Target, a fibronectin type-III domain of the human insulin-like growth factor 1 receptor: DVLHFTSTTTSKNRIIITWHRYRPPDYRDLISFTVYYKEAPFKNVTEYDGQDACGSNSWNMVDVDLPPNKDVEPGILLHGLKPWTQYAVYVKAVTLTMVENDHIRGAKSEILYIRTNAS

Starting design, an 87-residue minibinder: NQMYIMMIRFIKIIIYAYKVAIRKYKARRRMDLRNSSSGARRREIRRLFNGLIRRQRIGIRQSRRLLAEVQRELREARRAQAATGQN

Here is the predicted structure of the unmutated complex.
């Protein structure tokens, strides 16, 4: 299962991104999303960039809660960004099953590249 | 100024979503505790949902700070436009 971004909006220092709702497999509850982002001057990053032997990576992570109702797509407002700078972003779904089992992988998006406005 | 208005609307939706999530987690915690008699299970239920609720409250606090910042920027942008239009 793959998540897909549905809209983007930019300013000089902020990016708004939305993606479509995700339904986890039977009996499991979706509890949140995690958004990963970083500066990406070239379109060559992977989700494993900067990952070391200790499991660290170079991505910033932000937890995103579920939207208030089914008519609102989940989304995030990234802020504190540099103007005229390309960022790479992807999102993963987090379920109760994944919290209980480290080995289960959830749905994730493709890496999206977005440049903030100049000013 | 349309960009700021869109951001403000989006942040308000996020804050409301956090509040709704808190109510849902409290109700779910109550239901799961009603259906459990094991002390160990009840402690795990409380740990899980109390953690989720705390995350929502942190999110609300952070979102309110961001909302205030964006609202201030909109006011400043409107003031700058008014000054330019008075040439």
């Amino acid at each position: 299962d793959v998540l897909h971004f549905t809209s983007t909006t930019t300013s000089k220092n902020r990016i708004i991104i939305t993606w479509h709702r995700y339904r986890p497999p039977d009996y499991r509850d979706l509890i949140s999303f995690t958004v990963y982002y970083k500066e990406a001057p070239f379109k060559n990053v992977t989700e494993y960039d900067g990952q070391d032997a200790c499991g660290s990576n170079s991505w910033n992570m932000v937890d995103v809660d579920l939207p208030p109702n089914k008519d609102v797509e989940p989304g995030i407002l990234l802020h504190g960004l540099k103007p005229w700078t390309q960022y790479a972003v992807y999102v993963k779904a987090v379920t109760l099953t994944m919290v209980e089992n480290d080995h289960i992988r959830g749905a994730k998006s493709e890496i999206l590249y977005i440049r903030t406005n100049a000013s | 100024n349309q960009m700021y208005i869109m951001m403000i609307r989006f942040i308000k939706i996020i804050i409301y979503a956090y509040k709704v999530a808190i109510r849902k987690y409290k109700a779910r915690r109550r239901m799961d505790l009603r259906n459990s008699s094991s002390g160990a299970r009840r402690r795990e239920i409380r740990r899980l949902f109390n953690g989720l609720i705390r995350r929502q409250r942190i999110g609300i606090r952070q979102s309110r700070r961001l909302l205030a910042e964006v609202q201030r920027e909109l006011r400043e942008a409107r003031r700058a436009q008014a000054a330019t239009g008075q040439n």

The site spans several target strands and their neighboring loops. The strands present hydrophobic Ile16, Ile76 and Leu77 along with charged Arg14 and Asp63. The loops contribute Asp65, Pro67, Pro68 and the nonpolar side chains of Leu30, Leu96 and Met98.

Every structure and binding outcome described here is computed rather than measured. Each mutant is made from, and compared with, the best design so far, called the reference. The first reference is the starting design, which has no reliably predicted position on the target.

## Mutant 1: Ile13Tyr and Val70Trp

Ile13Tyr and Val70Trp together weaken predicted binding relative to the reference. Both exchange a branched aliphatic side chain for a larger aromatic one, in the binder's first and second helices respectively. Neither design docks convincingly, so contacts cannot explain the loss. The pair is dropped.

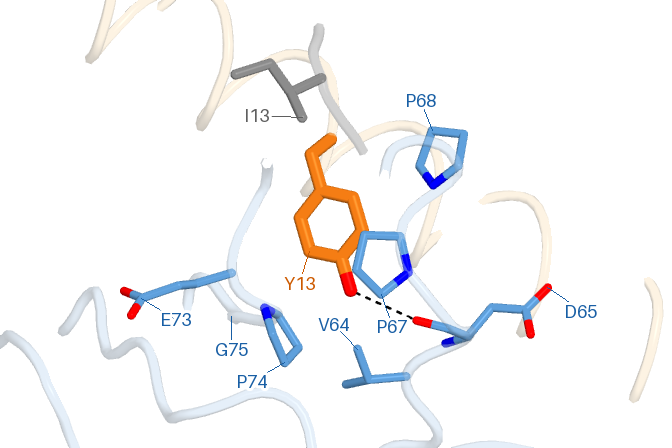
Ile13Tyr, with the old side chain in gray, the new one in orange, and target residues including Asp65, Pro67 and Pro68 in blue. In every panel, a dashed line is a polar contact in that particular model; the text counts only contacts that most of the models share.

## Mutant 2: Phe10Trp

Phe10Trp roughly matches the reference in the predictions. Enlarging this first-helix aromatic ring leaves the binder's placement unresolved, and the replacement is not kept.

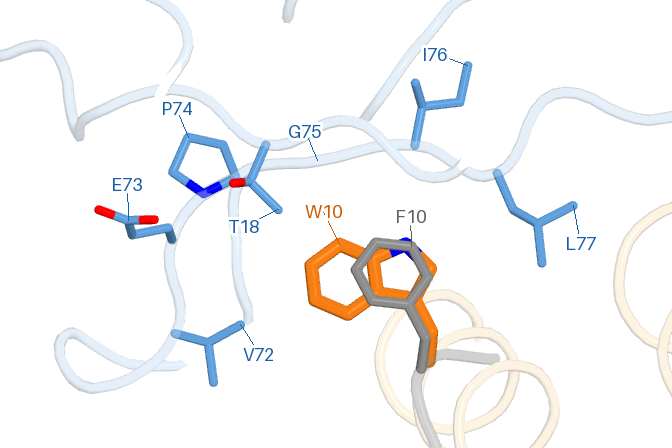
Phe10Trp with target residues including Thr18, Gly75, Ile76 and Leu77.

## Mutant 3: Ile11Ala and Arg28His

Modelled binding after Ile11Ala and Arg28His is worse than that of the reference. The first helix gives up hydrophobic bulk and a dependable positive charge, but without a trustworthy complex or separate tests, neither change can be blamed. Both are discarded.

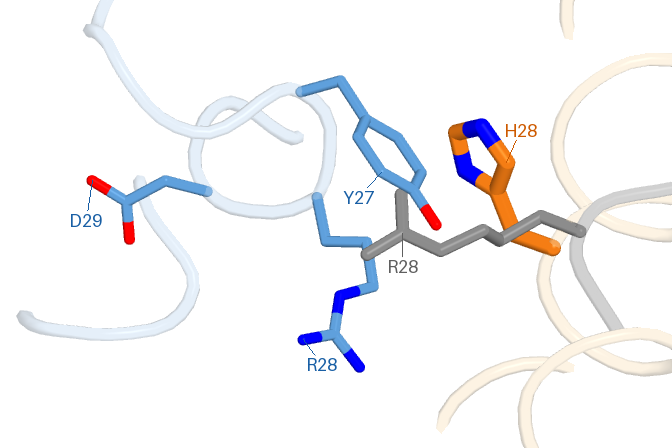
The binder's Arg28His with target Tyr27, Arg28 and Asp29.

## Mutant 4: Leu66Phe

The Leu66Phe mutant is expected to associate less readily than the reference. This second-helix position stays hydrophobic but takes on a larger, rigid ring. The binding mode remains uncertain and offers no explanation, and leucine stays.

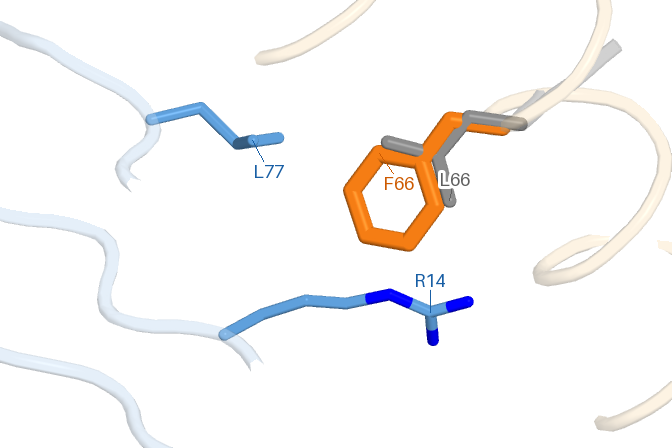
Leu66Phe with target Arg14 and Leu77, the old binder superimposed on the new pose.

## Mutant 5: Ile13Tyr and Glu73Gln

Ile13Tyr with Glu73Gln weakens computed binding relative to the reference, and is set aside. The second replacement removes a negative charge from the second helix. Both mutants carrying Tyr13 fare worse, which casts suspicion on the tyrosine, but it is never tested alone and there are no dependable contacts to consult.

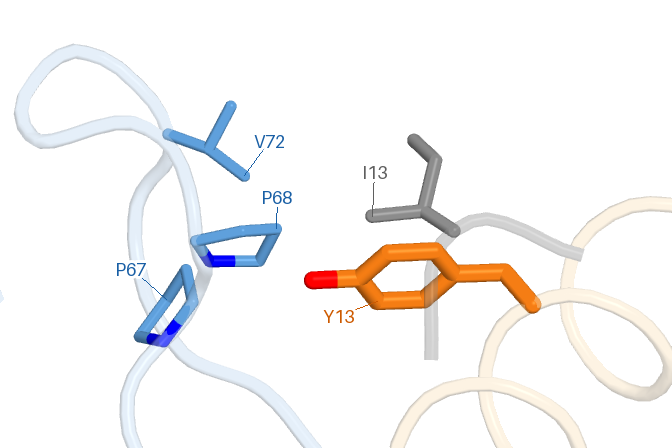
Ile13Tyr with target Pro67, Pro68 and Val72.

## Mutant 6: Tyr16Ala and Leu52Val

Tyr16Ala with Leu52Val outperforms the reference by a wide predicted margin. The binder now adopts a well-defined position, with Ala16 in its first helix resting against target Pro68. Val52, in the second helix, makes no consistent contact with the target.

A plausible reading is that a methyl group lets the helix approach the proline-bearing loop where a tyrosine ring would obstruct it. Val52 could also act through the binder's own packing, however, so the credit belongs to the pair. This mutant becomes the reference.

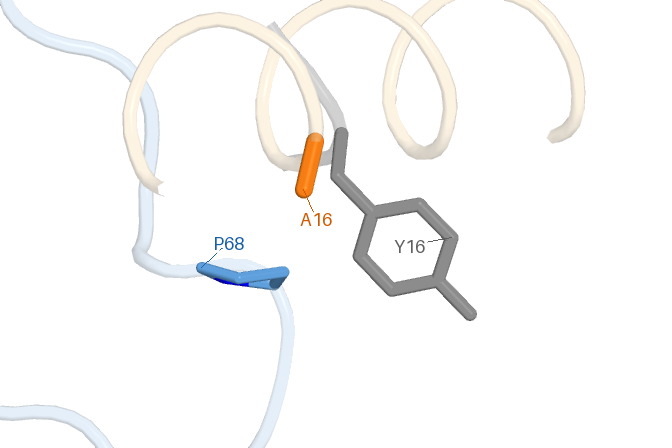
Tyr16Ala with target Pro68.

## Mutant 7: Phe10Met and Glu69His

Predicted binding after Phe10Met and Glu69His is better than that of the reference. Binder Phe10 lies against target Ile16, Gly75, Ile76 and Leu77, whereas Met10 keeps only Gly75 and Ile76. In the second helix, Glu69 forms a salt bridge with target Arg14, which His69 merely grazes.

These local losses do not explain the gain, but the whole binder also shifts. Its Met3 moves from target Ser11 to Thr9, its Met6 gains Thr9, its Ile13 moves from target Pro68 to Pro67, and its Leu66 leaves target Leu77. The new seating may fit better overall, though neither replacement is isolated as its cause. Both are carried forward.

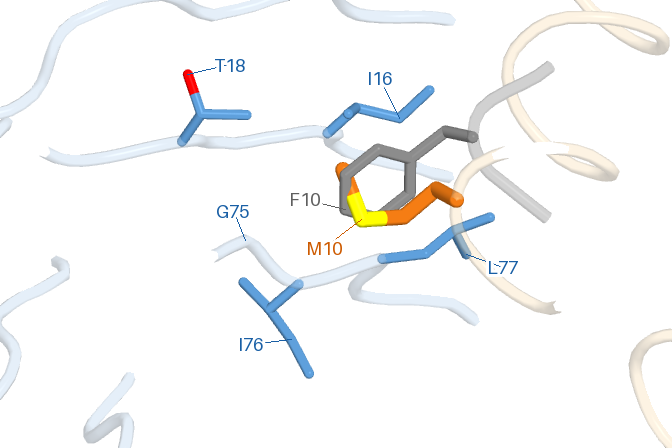
Phe10Met with target Ile16, Thr18, Gly75, Ile76 and Leu77.

## Mutant 8: Met7Ile and Asp32Ile

With Met7Ile and Asp32Ile, the binder is predicted to associate far less readily than the reference. Before the change, first-helix Met7 packs against target Arg14 and Leu77, while binder Asp32 only brushes target Met98. Afterward, the binder cannot be placed reliably.

Shorter, branched isoleucine may fail to reach the surface that flexible methionine covers. Making position 32 hydrophobic could also contribute, and both replacements are rejected.

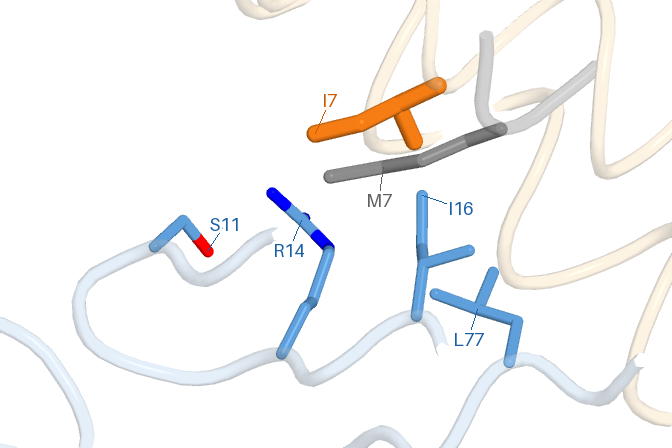
Met7Ile with target Ser11, Arg14, Ile16 and Leu77.

## Mutant 9: Gln56Arg

Gln56Arg improves modelled binding relative to the reference. Gln56, in the second helix, scarcely reaches target Asp65. Arg56 packs against target Asp63 and Asp65, forms salt bridges with both, and hydrogen-bonds to target Ser32. Elsewhere, binder Tyr18 gains packing against target Asp63, while binder Ile14 loses target Ile76.

Here the gain belongs to a single replacement. Arginine's length and positively charged guanidinium group probably suit these neighboring carboxylates better than a shorter, neutral amide does. Arg56 joins the reference.

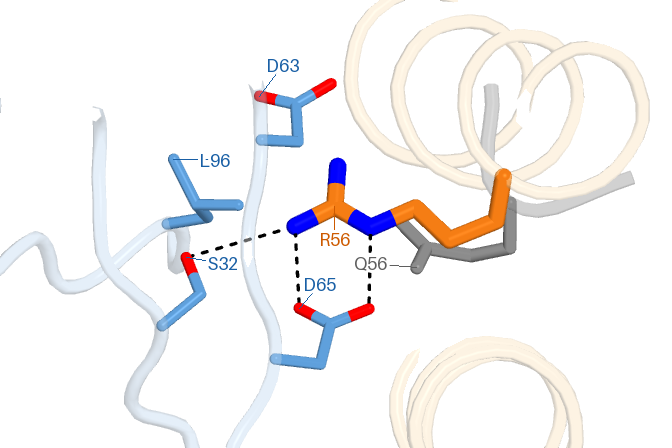
Gln56Arg with target Ser32, Asp63, Asp65 and Leu96.

## Mutant 10: Arg56His and Glu73Leu

Arg56His with Glu73Leu severely underperforms the reference in the predictions. The pair removes both the arginine that engages target Ser32, Asp63 and Asp65 and the glutamate that pairs with target Arg14, and no well-defined complex remains.

Histidine is shorter than arginine and mostly neutral, and leucine cannot form a salt bridge. Lost charge pairing is therefore a likely cause, although each position's share is unknown. Neither replacement is kept.

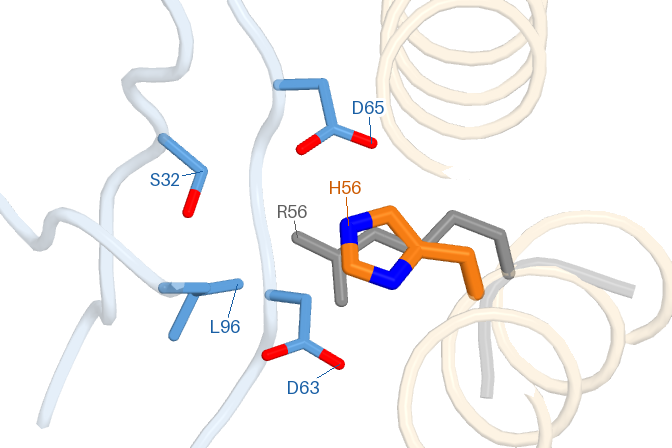
Arg56His, superimposed on the earlier design's pose, with target Ser32, Asp63, Asp65 and Leu96.

## Mutant 11: Arg28Glu

Computed binding after Arg28Glu is on par with that of the reference. Binder Arg28 leans on target Leu30, and Glu28 leans on target Leu96 instead. Both partners are nonpolar, which may be why reversing the charge matters so little. The reference keeps arginine.

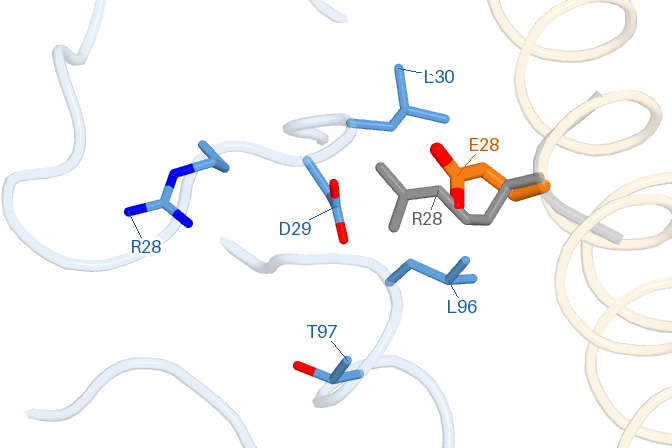
The binder's Arg28Glu with target Arg28, Asp29, Leu30, Leu96 and Thr97.

## Mutant 12: Ala17Ser

The Ala17Ser mutant is expected to associate about as readily as the reference. This first-helix position still packs against target Asp65, and the new hydroxyl hydrogen-bonds to the backbone of target Leu66. Meanwhile, binder Arg56 loses its packing against Asp65. That loss, or the cost of stripping water from the hydroxyl, may offset the new bond. Alanine stays.

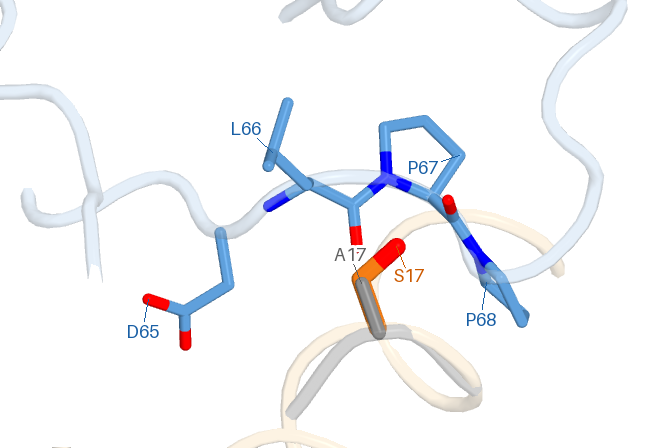
Ala17Ser with target Asp65, Leu66, Pro67 and Pro68.

## Mutant 13: Tyr18Glu

Tyr18Glu leaves predicted binding essentially unchanged relative to the reference. First-helix Tyr18 packs against target Asp63 and Asp65 and hydrogen-bonds to the Asp63 backbone. Glu18 gives up these contacts and puts a negative charge near Asp65, while binder Arg56 loses its hydrogen bond to target Ser32. The contacts would suggest a penalty, so they do not account for the tie. The replacement is not adopted.

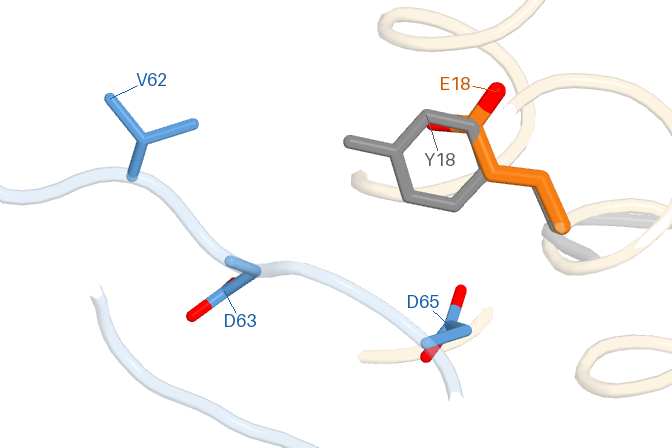
Tyr18Glu with target Val62, Asp63 and Asp65.

## Mutant 14: Ala17Lys and Arg41Lys

Ala17Lys with Arg41Lys is predicted to underperform the reference by a large margin. In the reference, binder Ala17 sits against target Asp65, while second-helix Arg41 has no persistent target partner. The mutant has no credible docking arrangement.

Lysine might seem a natural partner for aspartate, but a space that accepts alanine or serine may be too tight for it. Crowding at position 17 is more plausible than harm from the conservative change at 41, though neither is tested alone. Both are dropped.

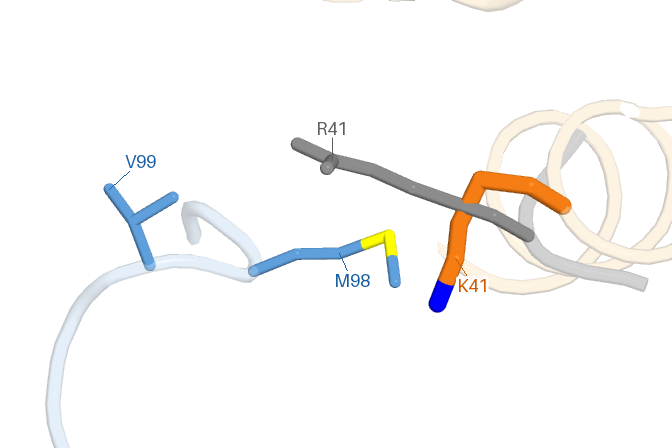
Arg41Lys, superimposed on the earlier design's pose, with target Met98 and Val99.

## Mutant 15: Arg41Trp

Modelled binding after Arg41Trp is level with that of the reference. Tryptophan reaches target Met98 from a position that previously made no lasting contact, and binder Ile14 regains target Ile76. The added packing brings no clear benefit, suggesting that position 41 is peripheral. Arginine is retained.

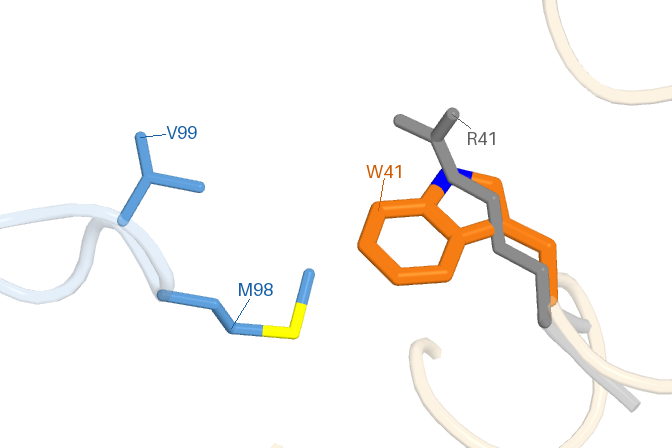
Arg41Trp with target Met98 and Val99.

## Mutant 16: Tyr18Ile

With Tyr18Ile, the binder is predicted to associate about as readily as the reference. Isoleucine loses the tyrosine's hydrogen bond and packing at target Asp63 and only skims target Asp65, while binder Ile14 picks up target Ile76. Since glutamate is also tolerated here, the tyrosine's contacts appear dispensable. The reference stands.

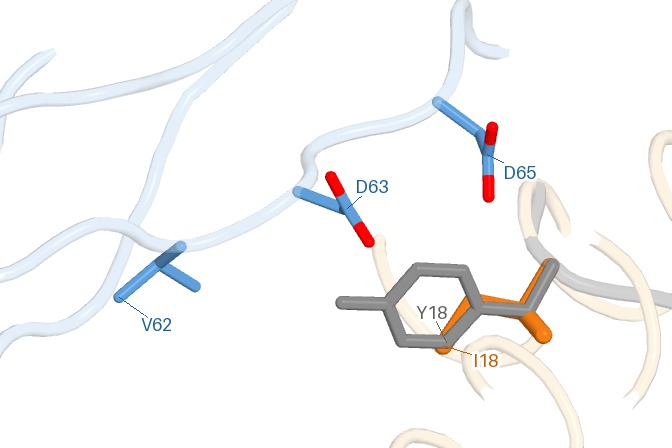
Tyr18Ile with target Val62, Asp63 and Asp65.

## Mutant 17: Ile11Met

Ile11Met leaves computed binding about the same as that of the reference. Either side chain packs from the first helix against target Leu77, suggesting that this contact accepts both branched and unbranched hydrophobic residues. The replacement is not carried forward.

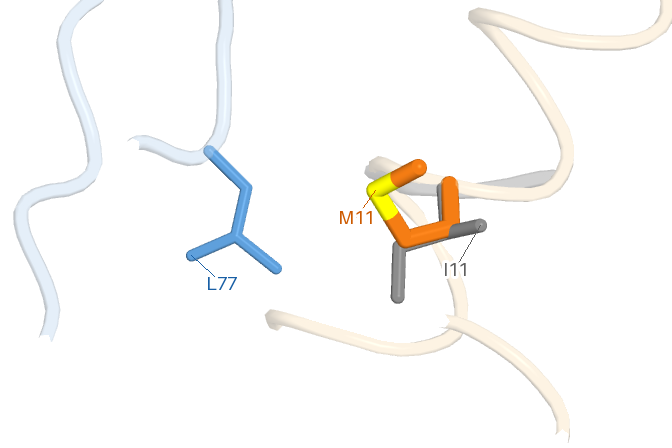
Ile11Met with target Leu77.

## The preferred design

The best design overall is mutant 9, which carries Phe10Met, Tyr16Ala, Leu52Val, Gln56Arg and Glu69His. Its predicted binding is far better than that of the starting design, and its interface is modelled with confidence.

Its sequence: NQMYIMMIRMIKIIIAAYKVAIRKYKARRRMDLRNSSSGARRREIRRLFNGVIRRRRIGIRQSRRLLAHVQRELREARRAQAATGQN

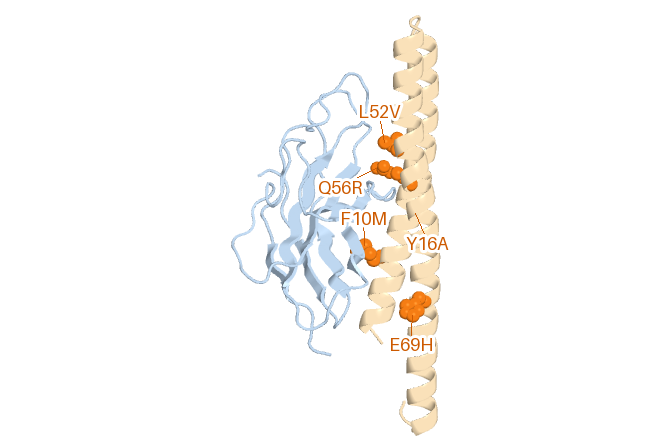
The whole final complex, with the target in pale blue, the binder in pale orange, and side chains that differ from the start as orange spheres.

## What this target wants from a binder

The predictions favor a first helix that lays nonpolar side chains across the target's strands. Binder Met3 and Met6 meet target Thr9, Met7 and Ile11 meet target Leu77, and Met10 covers target Gly75 and Ile76. Methionine serves as well as isoleucine at position 11, while the evidence for Met7 and Met10 comes from paired replacements.

Where this helix passes the target loop from Asp65 to Pro68, small residues appear preferable: alanine at binder position 16, and alanine or serine at 17. Binder Ile13, Val20 and Ala21 complete the packing there. Farther along, binder Lys24 and Tyr25 rest on target Leu30, and second-helix Leu48 meets target Met98, though these positions are untested.

On the second helix, the predictions favor complementary charges. The clearest case is arginine at 56, facing target Asp63 and Asp65. Binder Arg55 also pairs with Asp63, and binder Glu73 with target Arg14. Binder positions 18, 28 and 41 tolerate quite different side chains without predicted gain.

The changes to avoid are bulk at binder position 16 or 17, tyrosine at 13, phenylalanine at 66, isoleucine at both 7 and 32, and the joint loss of Arg56 and Glu73. Of these predicted liabilities, only phenylalanine at 66 is isolated by a single replacement, and the rest are inferred from pairs.